# Design review: an antibody Fv against a DUF86 domain-containing protein

Target, a DUF86 domain-containing protein from Euryarchaeota: MIHTHPIRSEKIRFLLSEIDLSLSIIQDNLPVTDDYDEFINLGLLKDGLYKRLEYILQSIFDICAILNRDLKLGVPMNDDDIIGNLVKSGYLDPEMGELLKDMKGLRNILVHQYGKINDVLVFDVLKTQLNDISAISEHLNRIISTNHS

Starting Fv: VH: EVQLQESGPSLVKPSQTLSLTCSVTGDSITSDSWSWIRKFPGNKLEYMGYIFRKGFTDYHPSLKSRISITRDTSKNQHYLQLSSVTTEDTATYYCANSKGEYWGEGTLVTVSA VL: DIVLTQSPATLSVTPGDSVSLSCRASQSVYHNLHWYQQKSHESPRLLIKYINLRVSGIPSRFSGSGSGTDFTLSINSVETEDFGMYFCQQSFPWPYTFGGGTKLEIK

The two are predicted to dock like this:
Amino acid sequence: MIHTHPIRSEKIRFLLSEIDLSLSIIQDNLPVTDDYDEFINLGLLKDGLYKRLEYILQSIFDICAILNRDLKLGVPMNDDDIIGNLVKSGYLDPEMGELLKDMKGLRNILVHQYGKINDVLVFDVLKTQLNDISAISEHLNRIISTNHS
Amino acid sequence: EVQLQESGPSLVKPSQTLSLTCSVTGDSITSDSWSWIRKFPGNKLEYMGYIFRKGFTDYHPSLKSRISITRDTSKNQHYLQLSSVTTEDTATYYCANSKGEYWGEGTLVTVSA
Amino acid sequence: DIVLTQSPATLSVTPGDSVSLSCRASQSVYHNLHWYQQKSHESPRLLIKYINLRVSGIPSRFSGSGSGTDFTLSINSVETEDFGMYFCQQSFPWPYTFGGGTKLEIK
């Protein structure tokens, strides 16, 4: 089943490229120091960083949803099923699955609770978790490479 | 400031294994991905492979049977091994972070009898 | 592998001239096209990332443009320090590849 179904590689490649670009933009505009006061005083730039982060996270879950559908991994009832199907099928190891669940929680806050966002929490994520987000992107790229041939 | 330095032999005989070390100062090697790139005579650049911050590797398909990239996090070093070398492996070898922000000075390796 | 074709192979110019260097990819590399400079006896230096994002510390006379398969590095008013080799590099998909380079030299 896995090797007999075409993956929408062009769509997934586009989303991966958008993630890479957005990570680079965030890195260029994030304060170099751990100065929270500098971060909260960014004004509209802070809103832009939030939107780029939201876009990255949504793009990751869009890729995971495409993989579920195109690899015929089952009909997911929710985002946890999307992640779980990829782990059960061996496309993700359990550690990556747990990382994606953490990122799902963050995406839900950014999408559904924007007016309630704790700026300290988002600052911490931007300062400490961008490498983890990059690792997710790299791993998804490897899935495409494995299934391309 | 992050600095990279290649070290190893400048002359290797055909059929031997080329072994190079990249020493990194100013940052931990576990916080980034690290690459080996070589420049042939005639200014052709080849991206040989990299080691990812989680420790797995990707290698250029043409080198996959002969290349190994490893690291020692306690020494903050990563390593290139290229087995069964020929004169066509004569090149300047660079280590870099995979984003291309930091490069070593490069080391010329000549393969000749 | 994605082939990056750079043209021209050599550009001979006088300081003050404006130039454009071409990089063409054999298939789409999306946003993942980068430009490096390498002067004699130096390591490569990243100038432009993701088509048009100038790296910190790179002079504003350098700019990048293009999309998909056709990319351009522009140098407005070449200075004597700009002479050397210029390479494009793609970072998607693996394996990453470099162009053959353009040599910028004094006329």
């Amino acid at each position: 089943m896995i090797h007999t179904h075409p993956i929408r590689s062009e769509k997934i490649r586009f989303l991966l490229s958008e993630i890479d670009l957005s990570l680079s933009i965030i890195q260029d505009n994030l304060p170099v120091t751990d100065d929270y006061d500098e971060f909260i005083n960014l004004g509209l730039l802070k809103d832009g960083l939030y939107k780029r982060l939201e876009y990255i996270l949504q793009s990751i879950f869009d890729i995971c949803a495409i993989l579920n559908r195109d690899l015929k991994l089952g009909v997911p009832m929710n985002d946890d099923d999307i992640i779980g199907n990829l782990v059960k099928s061996g496309y993700l190891d359990p550690e990556m699955g747990e990382l994606l669940k953490d990122m799902k929680g963050l995406r839900n806050i950014l999408v559904h609770q924007y007016g309630k966002i704790n700026d300290v929490l988002v600052f911490d994520v931007l300062k400490t978790q961008l490498n983890d987000i990059s690792a997710i992107s790299e791993h998804l790229n490897r899935i495409i490479s494995t299934n391309h041939s | 400031e992050v600095q990279l330095q290649e070290s190893g032999p400048s002359l290797v005989k055909p059929s031997q294994t080329l072994s190079l070390t990249c020493s990194v100062t100013g940052d931990s090697i576990t916080s980034d991905s690290w690459s080996w790139i070589r420049k042939f005579p005639g200014n052709k650049l080849e991206y040989m492979g990299y080691i990812f911050r989680k420790g797995f590797t990707d290698y250029h398909p043409s080198l996959k049977s002969r290349i190994s990239i490893t690291r020692d996090t306690s020494k903050n070093q990563h390593y290139l091994q290229l087995s069964s070398v020929t004169t066509e492996d004569t090149a300047t070898y660079y280590c870099a972070n995979s984003k291309g922000e930091y490069w070593g000075e490069g080391t010329l390796v000549t393969v000749s009898a | 592998d994605i082939v990056l074709t750079q043209s021209p192979a050599t550009l001979s110019v006088t300081p003050g001239d404006s130039v454009s260097l071409s990089c063409r990819a054999s298939q789409s590399v999306y946003h993942n096209l980068h430009w490096y400079q390498q002067k004699s006896h130096e390591s490569p230096r990243l100038l432009i990332k993701y088509i048009n994002l100038r790296v910190s510390g790179i002079p504003s006379r350098f700019s990048g443009s293009g999309s998909g398969t056709d990319f351009t590095l522009s140098i407005n008013s070449v200075e004597t320090e700009d002479f050397g080799m210029y390479f494009c590099q793609q970072s998607f998909p693996w394996p990453y590849t470099f162009g053959g380079g353009t040599k910028l030299e004094i006329k």

The site was mainly helical. The light chain lay along target residues Arg13 to Asp28 and reached Asn141, while the heavy chain met Glu95, Ala135 and Arg142. Binder residues carry H: or L: for heavy or light chain, target residues have no prefix, and numbering is sequential along each chain. All structures and outcomes here were computed, and none came from an assay.

Each candidate was compared with its parent, the best design at that point.

## 1. H:Phe52Asp and L:Asn52Ser

H:Phe52, in CDR-H2, rested against Ala135, while L:Asn52, in CDR-L2, had no stable contact. The short version: likely better binding, and this candidate became the parent.

H:Asp52 formed a salt bridge with Arg142, and L:Ser52 stayed uninvolved. The new charge pair may have outweighed both repulsion from nearby Glu138 and the loss of H:Lys54's bridge to Glu95.

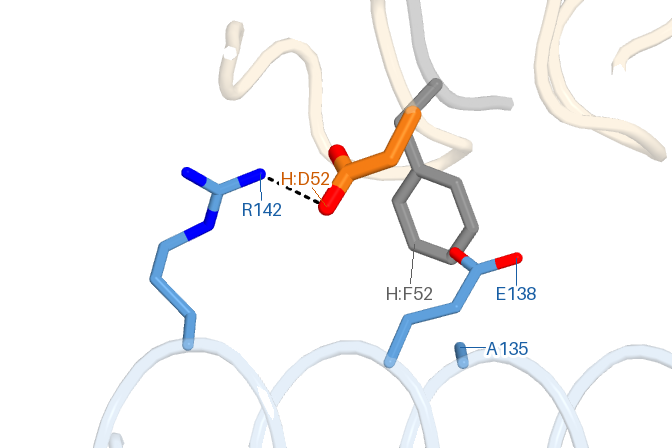
H:Phe52Asp, with the old side chain gray, the new one orange, and target residues Ala135, Glu138 and Arg142 blue. Throughout, dashed lines are the polar contacts of just the one model drawn; the text goes by what most predictions agree on, which may be fewer bonds.

## 2. H:Tyr50Gln and L:Lys49Tyr

H:Tyr50, in CDR-H2, grazed Arg142. The framework residue L:Lys49 hydrogen-bonded to Ser24 and formed a salt bridge with Asp28. For this candidate, predicted association was strongly disfavored relative to the parent.

H:Gln50 made no stable contact, and H:Phe56 left Arg142. L:Tyr49 lay against Ser24 and hydrogen-bonded to Asp28, plausibly a poor substitute for a charge pair.

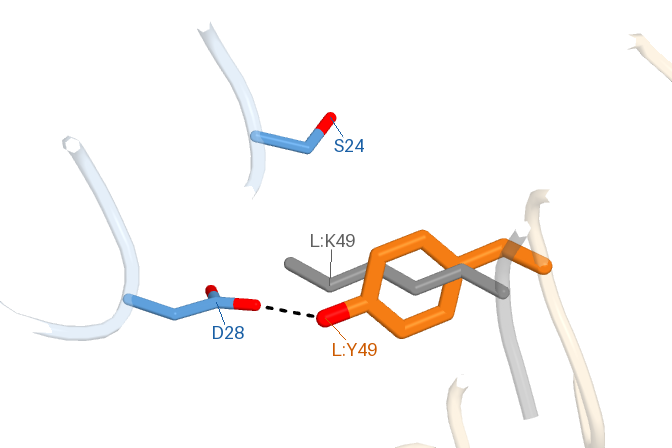
L:Lys49Tyr with target Ser24 and Asp28.

## 3. H:Ser33Asp and L:Leu53Phe

H:Ser33, in CDR-H1, lightly touched Glu138, and L:Leu53, in CDR-L2, leaned on Leu21. The computed effect on binding was negative.

L:Phe53 kept Leu21 and added Ile25, but H:Asp33 put a negative charge beside Glu138, already close to H:Asp52. Repulsion probably cost more than the added packing returned.

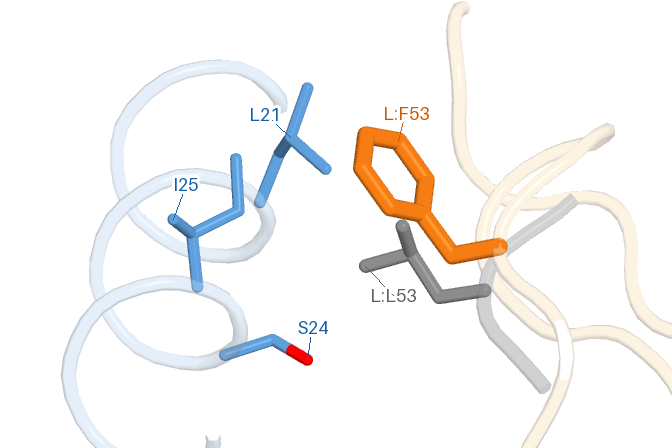
L:Leu53Phe with target Leu21, Ser24 and Ile25.

## 4. H:Tyr50Gln and H:Lys54Asn

H:Tyr50 skimmed Arg142, and its CDR-H2 neighbor H:Lys54 was paired with Asp93. This form was predicted to grip the target about as tightly, so the parent stayed.

H:Asn54 hydrogen-bonded to the Ala135 backbone, perhaps offsetting the lost salt bridge. H:Gln50 again found no partner. Its apparent tolerance here pointed to L:Lys49Tyr as the likelier problem in candidate 2.

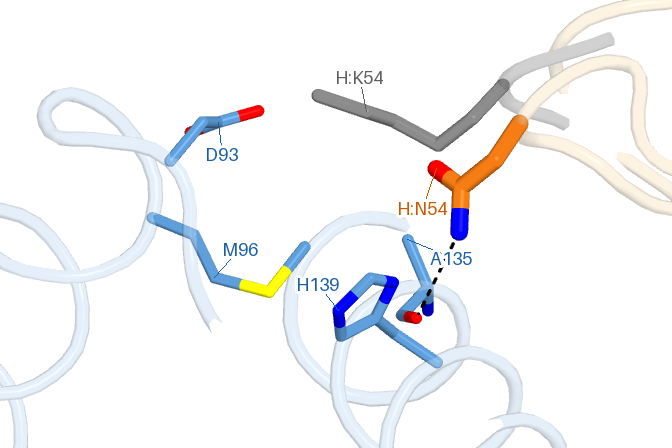
H:Lys54Asn with target Asp93, Met96, Ala135 and His139.

## 5. H:Arg53Gly and L:Phe92Leu

H:Arg53, in CDR-H2, formed a salt bridge with Glu138. L:Phe92, in CDR-L3, sat against Arg13, Leu16 and Asn141. In short, binding was predicted to improve, and both changes were carried forward.

L:Leu92 kept those contacts and added Ser17. H:Gly53 had none, and the heavy chain's contacts shifted: H:Ser31 bonded to Asn131, H:Tyr50 met Glu138 and H:Lys54 paired with Asp132, while H:Asp52 lost its Arg142 bridge. Either a better-fitting leucine or a more flexible loop could have helped.

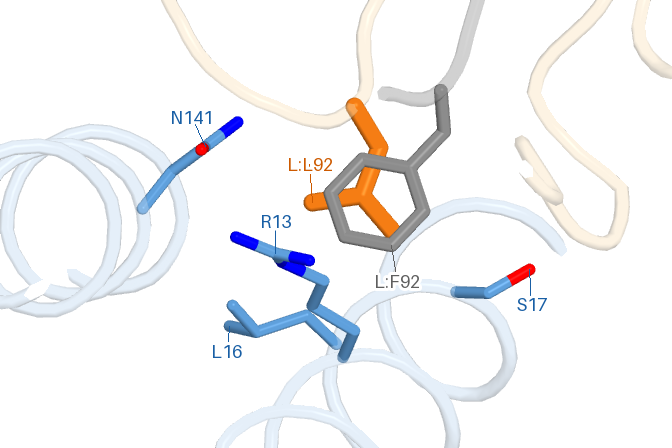
L:Phe92Leu with target Arg13, Leu16, Ser17 and Asn141.

## 6. H:Phe56Trp and L:Leu92Trp

H:Phe56, in CDR-H2, covered Glu95 and Met96, while L:Leu92 touched Arg13, Leu16, Ser17 and Asn141. With both tryptophans, modelled association was heavily disfavored relative to the parent.

H:Trp56 kept Met96 and hydrogen-bonded to Asp93. L:Trp92 reached Ile144 but left Ser17, and nearby L:Trp94 lost its backbone bonds to Asn141 and Ser145. The bulkier ring may have displaced CDR-L3.

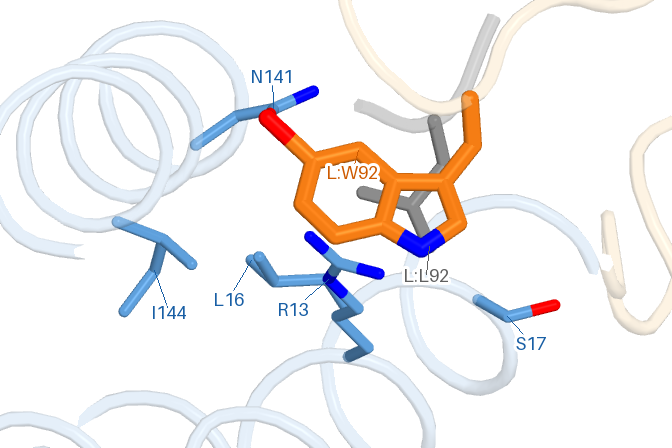
L:Leu92Trp with target Arg13, Leu16, Ser17, Asn141 and Ile144.

## 7. H:Asp58Glu and L:Tyr30Phe

H:Asp58, in CDR-H2, paired with Arg142. L:Tyr30, in CDR-L1, hydrogen-bonded to Glu10 and lay across Arg13, Phe14 and Ser17. The predicted effect on binding was neutral, and neither change was kept.

H:Glu58 preserved the salt bridge. L:Phe30 gave up the Glu10 bonds but retained the packing, suggesting that the ring mattered more than its hydroxyl.

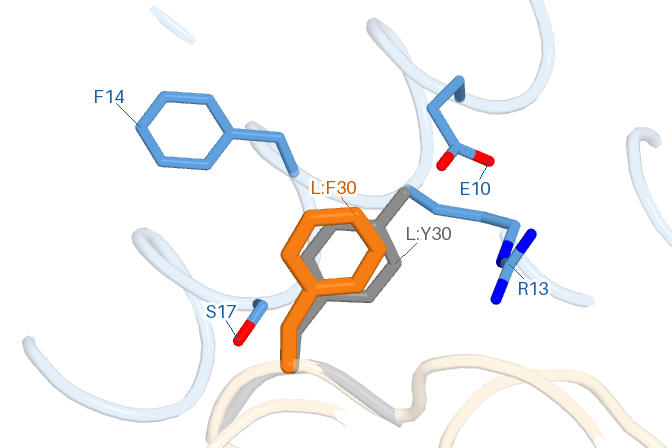
L:Tyr30Phe with target Glu10, Arg13, Phe14 and Ser17.

## 8. H:Phe56Leu and L:Ser91Arg

H:Phe56 rested on Glu95 and Met96, and L:Ser91, in CDR-L3, made a backbone hydrogen bond to Asn141. This form was expected to hold the target less tightly.

H:Leu56 only brushed its patch. L:Arg91 kept the backbone bond without gaining a charge partner, and L:Asn32 lost its bond to Ser17. Either loss might have explained the decline.

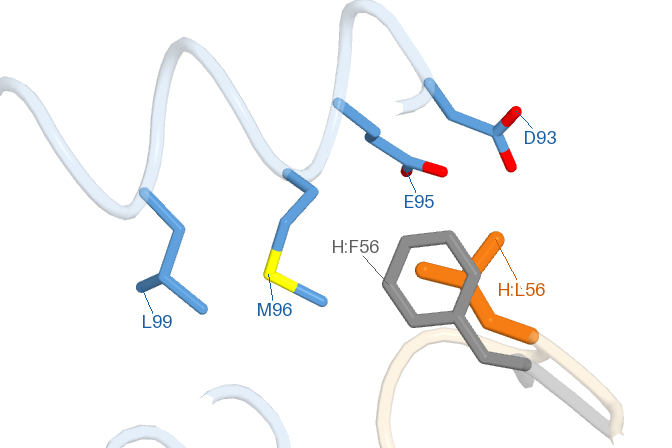
H:Phe56Leu with target Asp93, Glu95, Met96 and Leu99.

## 9. H:Tyr50Trp and L:Tyr30Lys

H:Tyr50 touched Glu138 and hydrogen-bonded to Arg142, while L:Tyr30 bonded to Glu10 and covered Arg13, Phe14 and Ser17. The short prediction: much worse binding.

H:Trp50 lost the Arg142 bond, and L:Leu92 no longer packed against Asn141. L:Lys30 kept its packing partners and formed a salt bridge with Glu10. Losing the light-chain ring or crowding the heavy chain could have outweighed that gain.

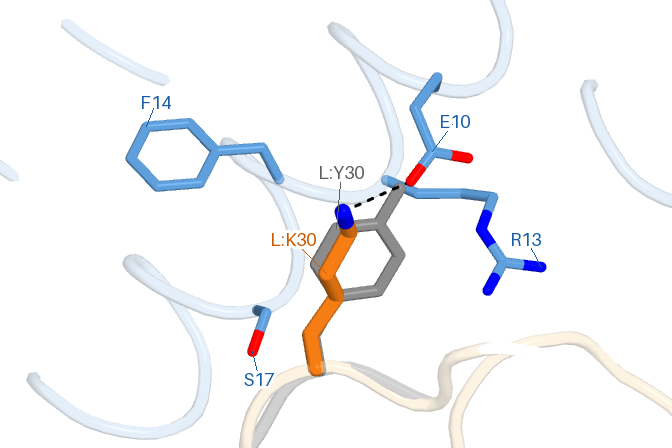
L:Tyr30Lys with target Glu10, Arg13, Phe14 and Ser17.

## 10. L:Lys49Leu and L:Leu53Met

L:Lys49 engaged Ser24 and Asp28, while L:Leu53 now only skirted Leu21, Ser24 and Ile25. For this pair, computed association was far less favorable than for the parent.

L:Met53 settled against Ser24, Ile25 and Asp28, but L:Leu49 could make neither of lysine's polar interactions. As in candidate 2, leaving Asp28 without its positive partner was the probable cause.

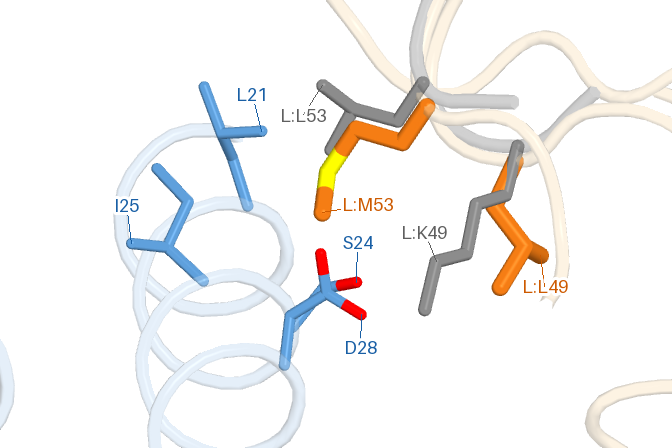
L:Leu53Met and L:Lys49Leu with target Leu21, Ser24, Ile25 and Asp28.

## 11. L:Ser91Gln and L:Pro93Ala

In CDR-L3, L:Ser91 had its backbone bond to Asn141, and L:Pro93 lay against Arg13. The modelled effect on binding was negative.

L:Gln91 lost that bond, and L:Ala93 made only glancing contact. L:Leu92 stopped packing against Leu16 and Asn141, and H:Asp58 lost its salt bridge. Removing the rigid proline or enlarging the serine may have reshaped the loop.

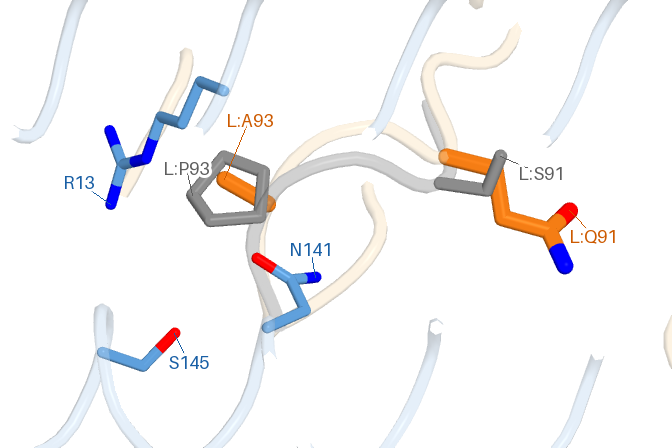
L:Pro93Ala and L:Ser91Gln with target Arg13, Asn141 and Ser145.

## 12. H:Lys54Arg and L:Tyr50Arg

H:Lys54 touched Leu99 and paired with Asp132. L:Tyr50, in CDR-L2, spanned Asp20, Leu21 and Ser24. The double-arginine form was predicted to grip far less tightly.

It could not be placed reliably on the target, so contacts offered no explanation. A long, charged side chain beside hydrophobic Leu21 was one possible liability.

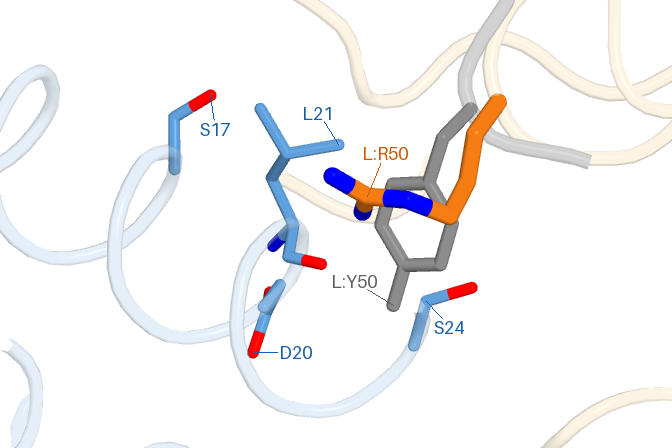
L:Tyr50Arg with target Ser17, Asp20, Leu21 and Ser24.

## 13. L:Lys49Tyr and L:Leu92Val

L:Lys49 held Ser24 and Asp28, while L:Leu92 nestled among Arg13, Leu16, Ser17 and Asn141. In brief, much worse binding was expected.

The modelled complex was too uncertain to interpret. The result fitted the earlier replacements of L:Lys49, leaving valine's own effect unknown.

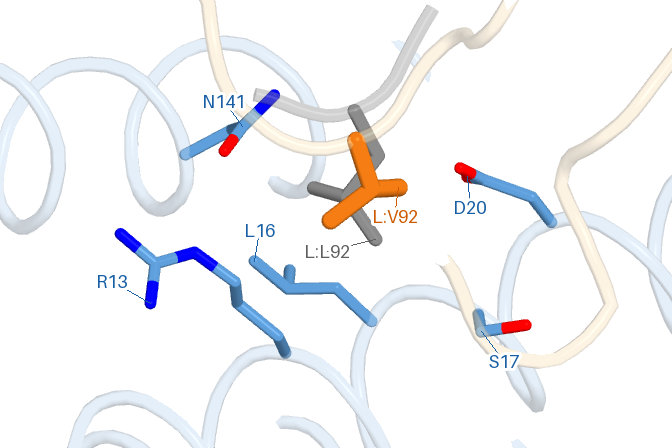
L:Leu92Val with target Arg13, Leu16, Ser17, Asp20 and Asn141.

## 14. H:Asp58Ala and L:Tyr50Ser

H:Asp58 bridged to Arg142, and L:Tyr50 covered Asp20, Leu21 and Ser24. For this candidate, predicted association was on par with the parent, which was retained.

H:Ala58 still touched Arg142, whereas L:Ser50 scarcely reached the helix. New hydrogen bonds from H:Ser33 to Glu138 and L:Gln27 to Arg13 may have compensated. Neither original side chain seemed essential, so candidate 12 probably suffered from what it introduced.

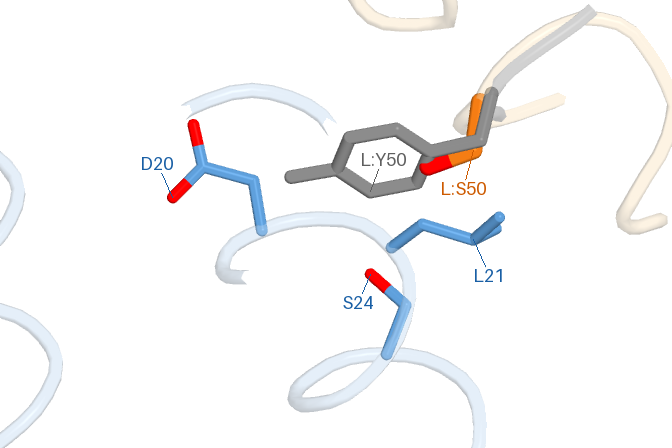
L:Tyr50Ser with target Asp20, Leu21 and Ser24.

## 15. H:Asp32Gln and H:Tyr50Phe

H:Asp32, in CDR-H1, grazed Asn131, while H:Tyr50 met Glu138 and bonded to Arg142. The computed effect on binding was neutral, and the parent stood.

H:Gln32 had no lasting contact, H:Phe50 leaned on Arg142, and H:Ser33 bonded to Glu138. The tyrosine's hydrogen bond appeared dispensable, making its loss an unlikely explanation for candidate 9.

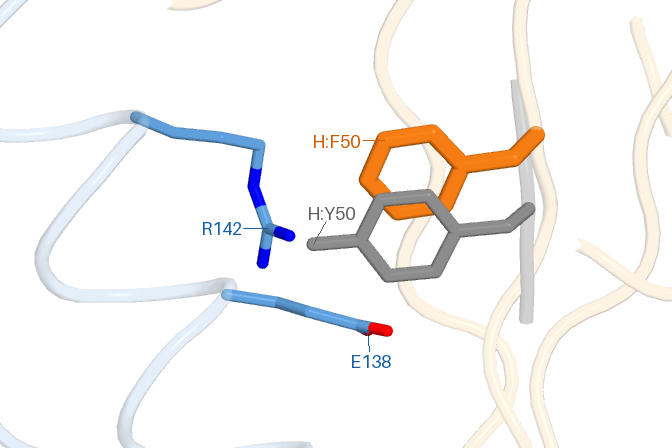
H:Tyr50Phe with target Glu138 and Arg142.

## 16. H:Ser98Asn and L:Pro93Tyr

H:Ser98, in CDR-H3, just reached Glu138, and L:Pro93 rested on Arg13. This form was predicted to grip the target more tightly and became the parent.

H:Asn98 and H:Ser33 hydrogen-bonded to Glu138, while L:Tyr93 kept Arg13 and bonded to Glu10. H:Asp52 regained its Arg142 bridge, and H:Lys54 moved from Asp132 to Glu95. Neutral donors plausibly suited both Glu10 and Glu138, though neither change was tested alone. Proline itself was evidently not required.

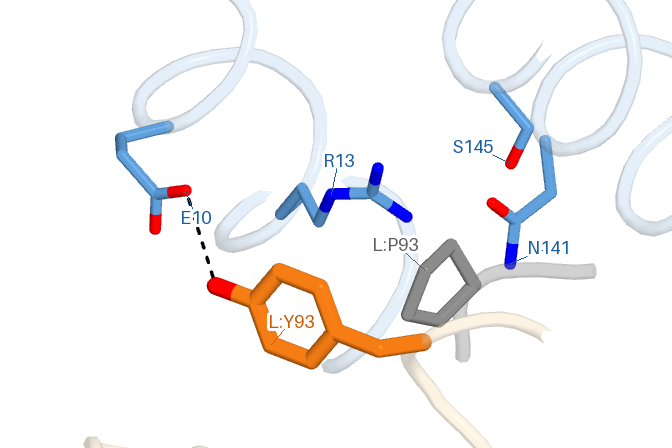
L:Pro93Tyr with target Glu10, Arg13, Asn141 and Ser145.

## 17. H:Ser31Glu and L:Asn32Trp

H:Ser31, in CDR-H1, made a backbone bond to Asn131. L:Asn32, in CDR-L1, hydrogen-bonded to Ser17 and Asp20. The short version of the prediction: far worse binding.

No trustworthy arrangement emerged to show why. Tryptophan may have been too large for asparagine's polar niche, although the added negative charge could also have contributed.

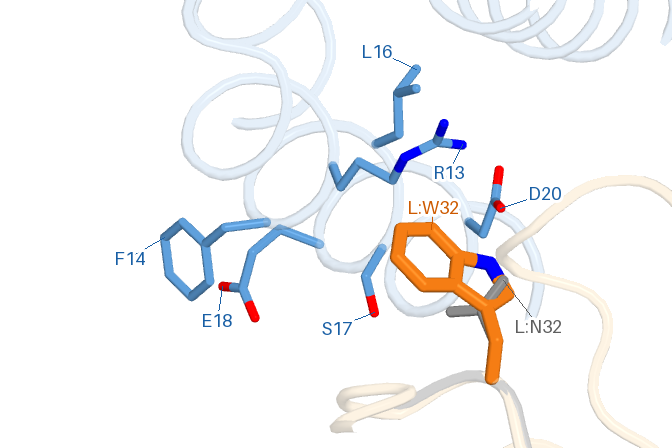
L:Asn32Trp, overlaid on the parent's pose, with target Arg13, Phe14, Leu16, Ser17, Glu18 and Asp20.

## The final design and what the target wants

Candidate 16 was the best overall, with a confidently modelled interface and far better predicted binding than the start. It carried H:Phe52Asp, H:Arg53Gly, H:Ser98Asn, L:Asn52Ser, L:Phe92Leu and L:Pro93Tyr.

Final Fv: VH: EVQLQESGPSLVKPSQTLSLTCSVTGDSITSDSWSWIRKFPGNKLEYMGYIDGKGFTDYHPSLKSRISITRDTSKNQHYLQLSSVTTEDTATYYCANNKGEYWGEGTLVTVSA VL: DIVLTQSPATLSVTPGDSVSLSCRASQSVYHNLHWYQQKSHESPRLLIKYISLRVSGIPSRFSGSGSGTDFTLSINSVETEDFGMYFCQQSLYWPYTFGGGTKLEIK

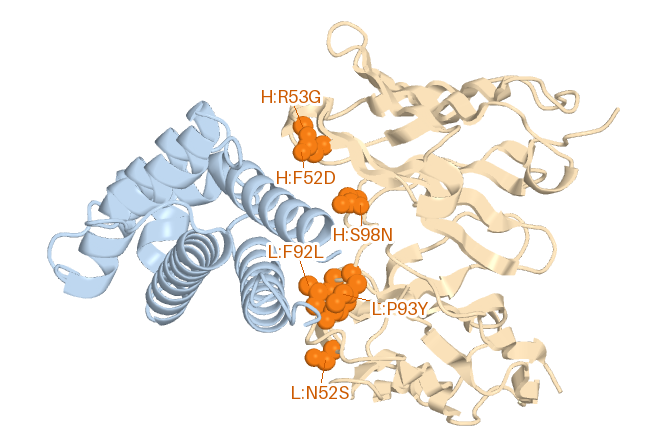
The final complex, with the target pale blue, the binder pale orange and side chains that differ from the start as orange spheres.

Because changes came in pairs, preferences at single positions remain inferences. Along the helix from Glu10 to Asp28, the predictions most consistently favor lysine at L:49, facing Ser24 and Asp28. They also favor an aromatic ring at L:30, a small residue at L:91, leucine at L:92 and tyrosine at L:93. L:His31, never varied, and L:Asn32 supply hydrogen bonds around Ser17, Glu18 and Asp20.

On the heavy chain, they favor aspartate at H:52 for Arg142, glycine beside it, and neutral donors at H:33 and H:98 for Glu138. H:58 and L:50 appear to tolerate smaller side chains.

The predictions argue against removing the charge at L:49, adding another acid near Glu138, or putting tryptophan at L:32 or L:92.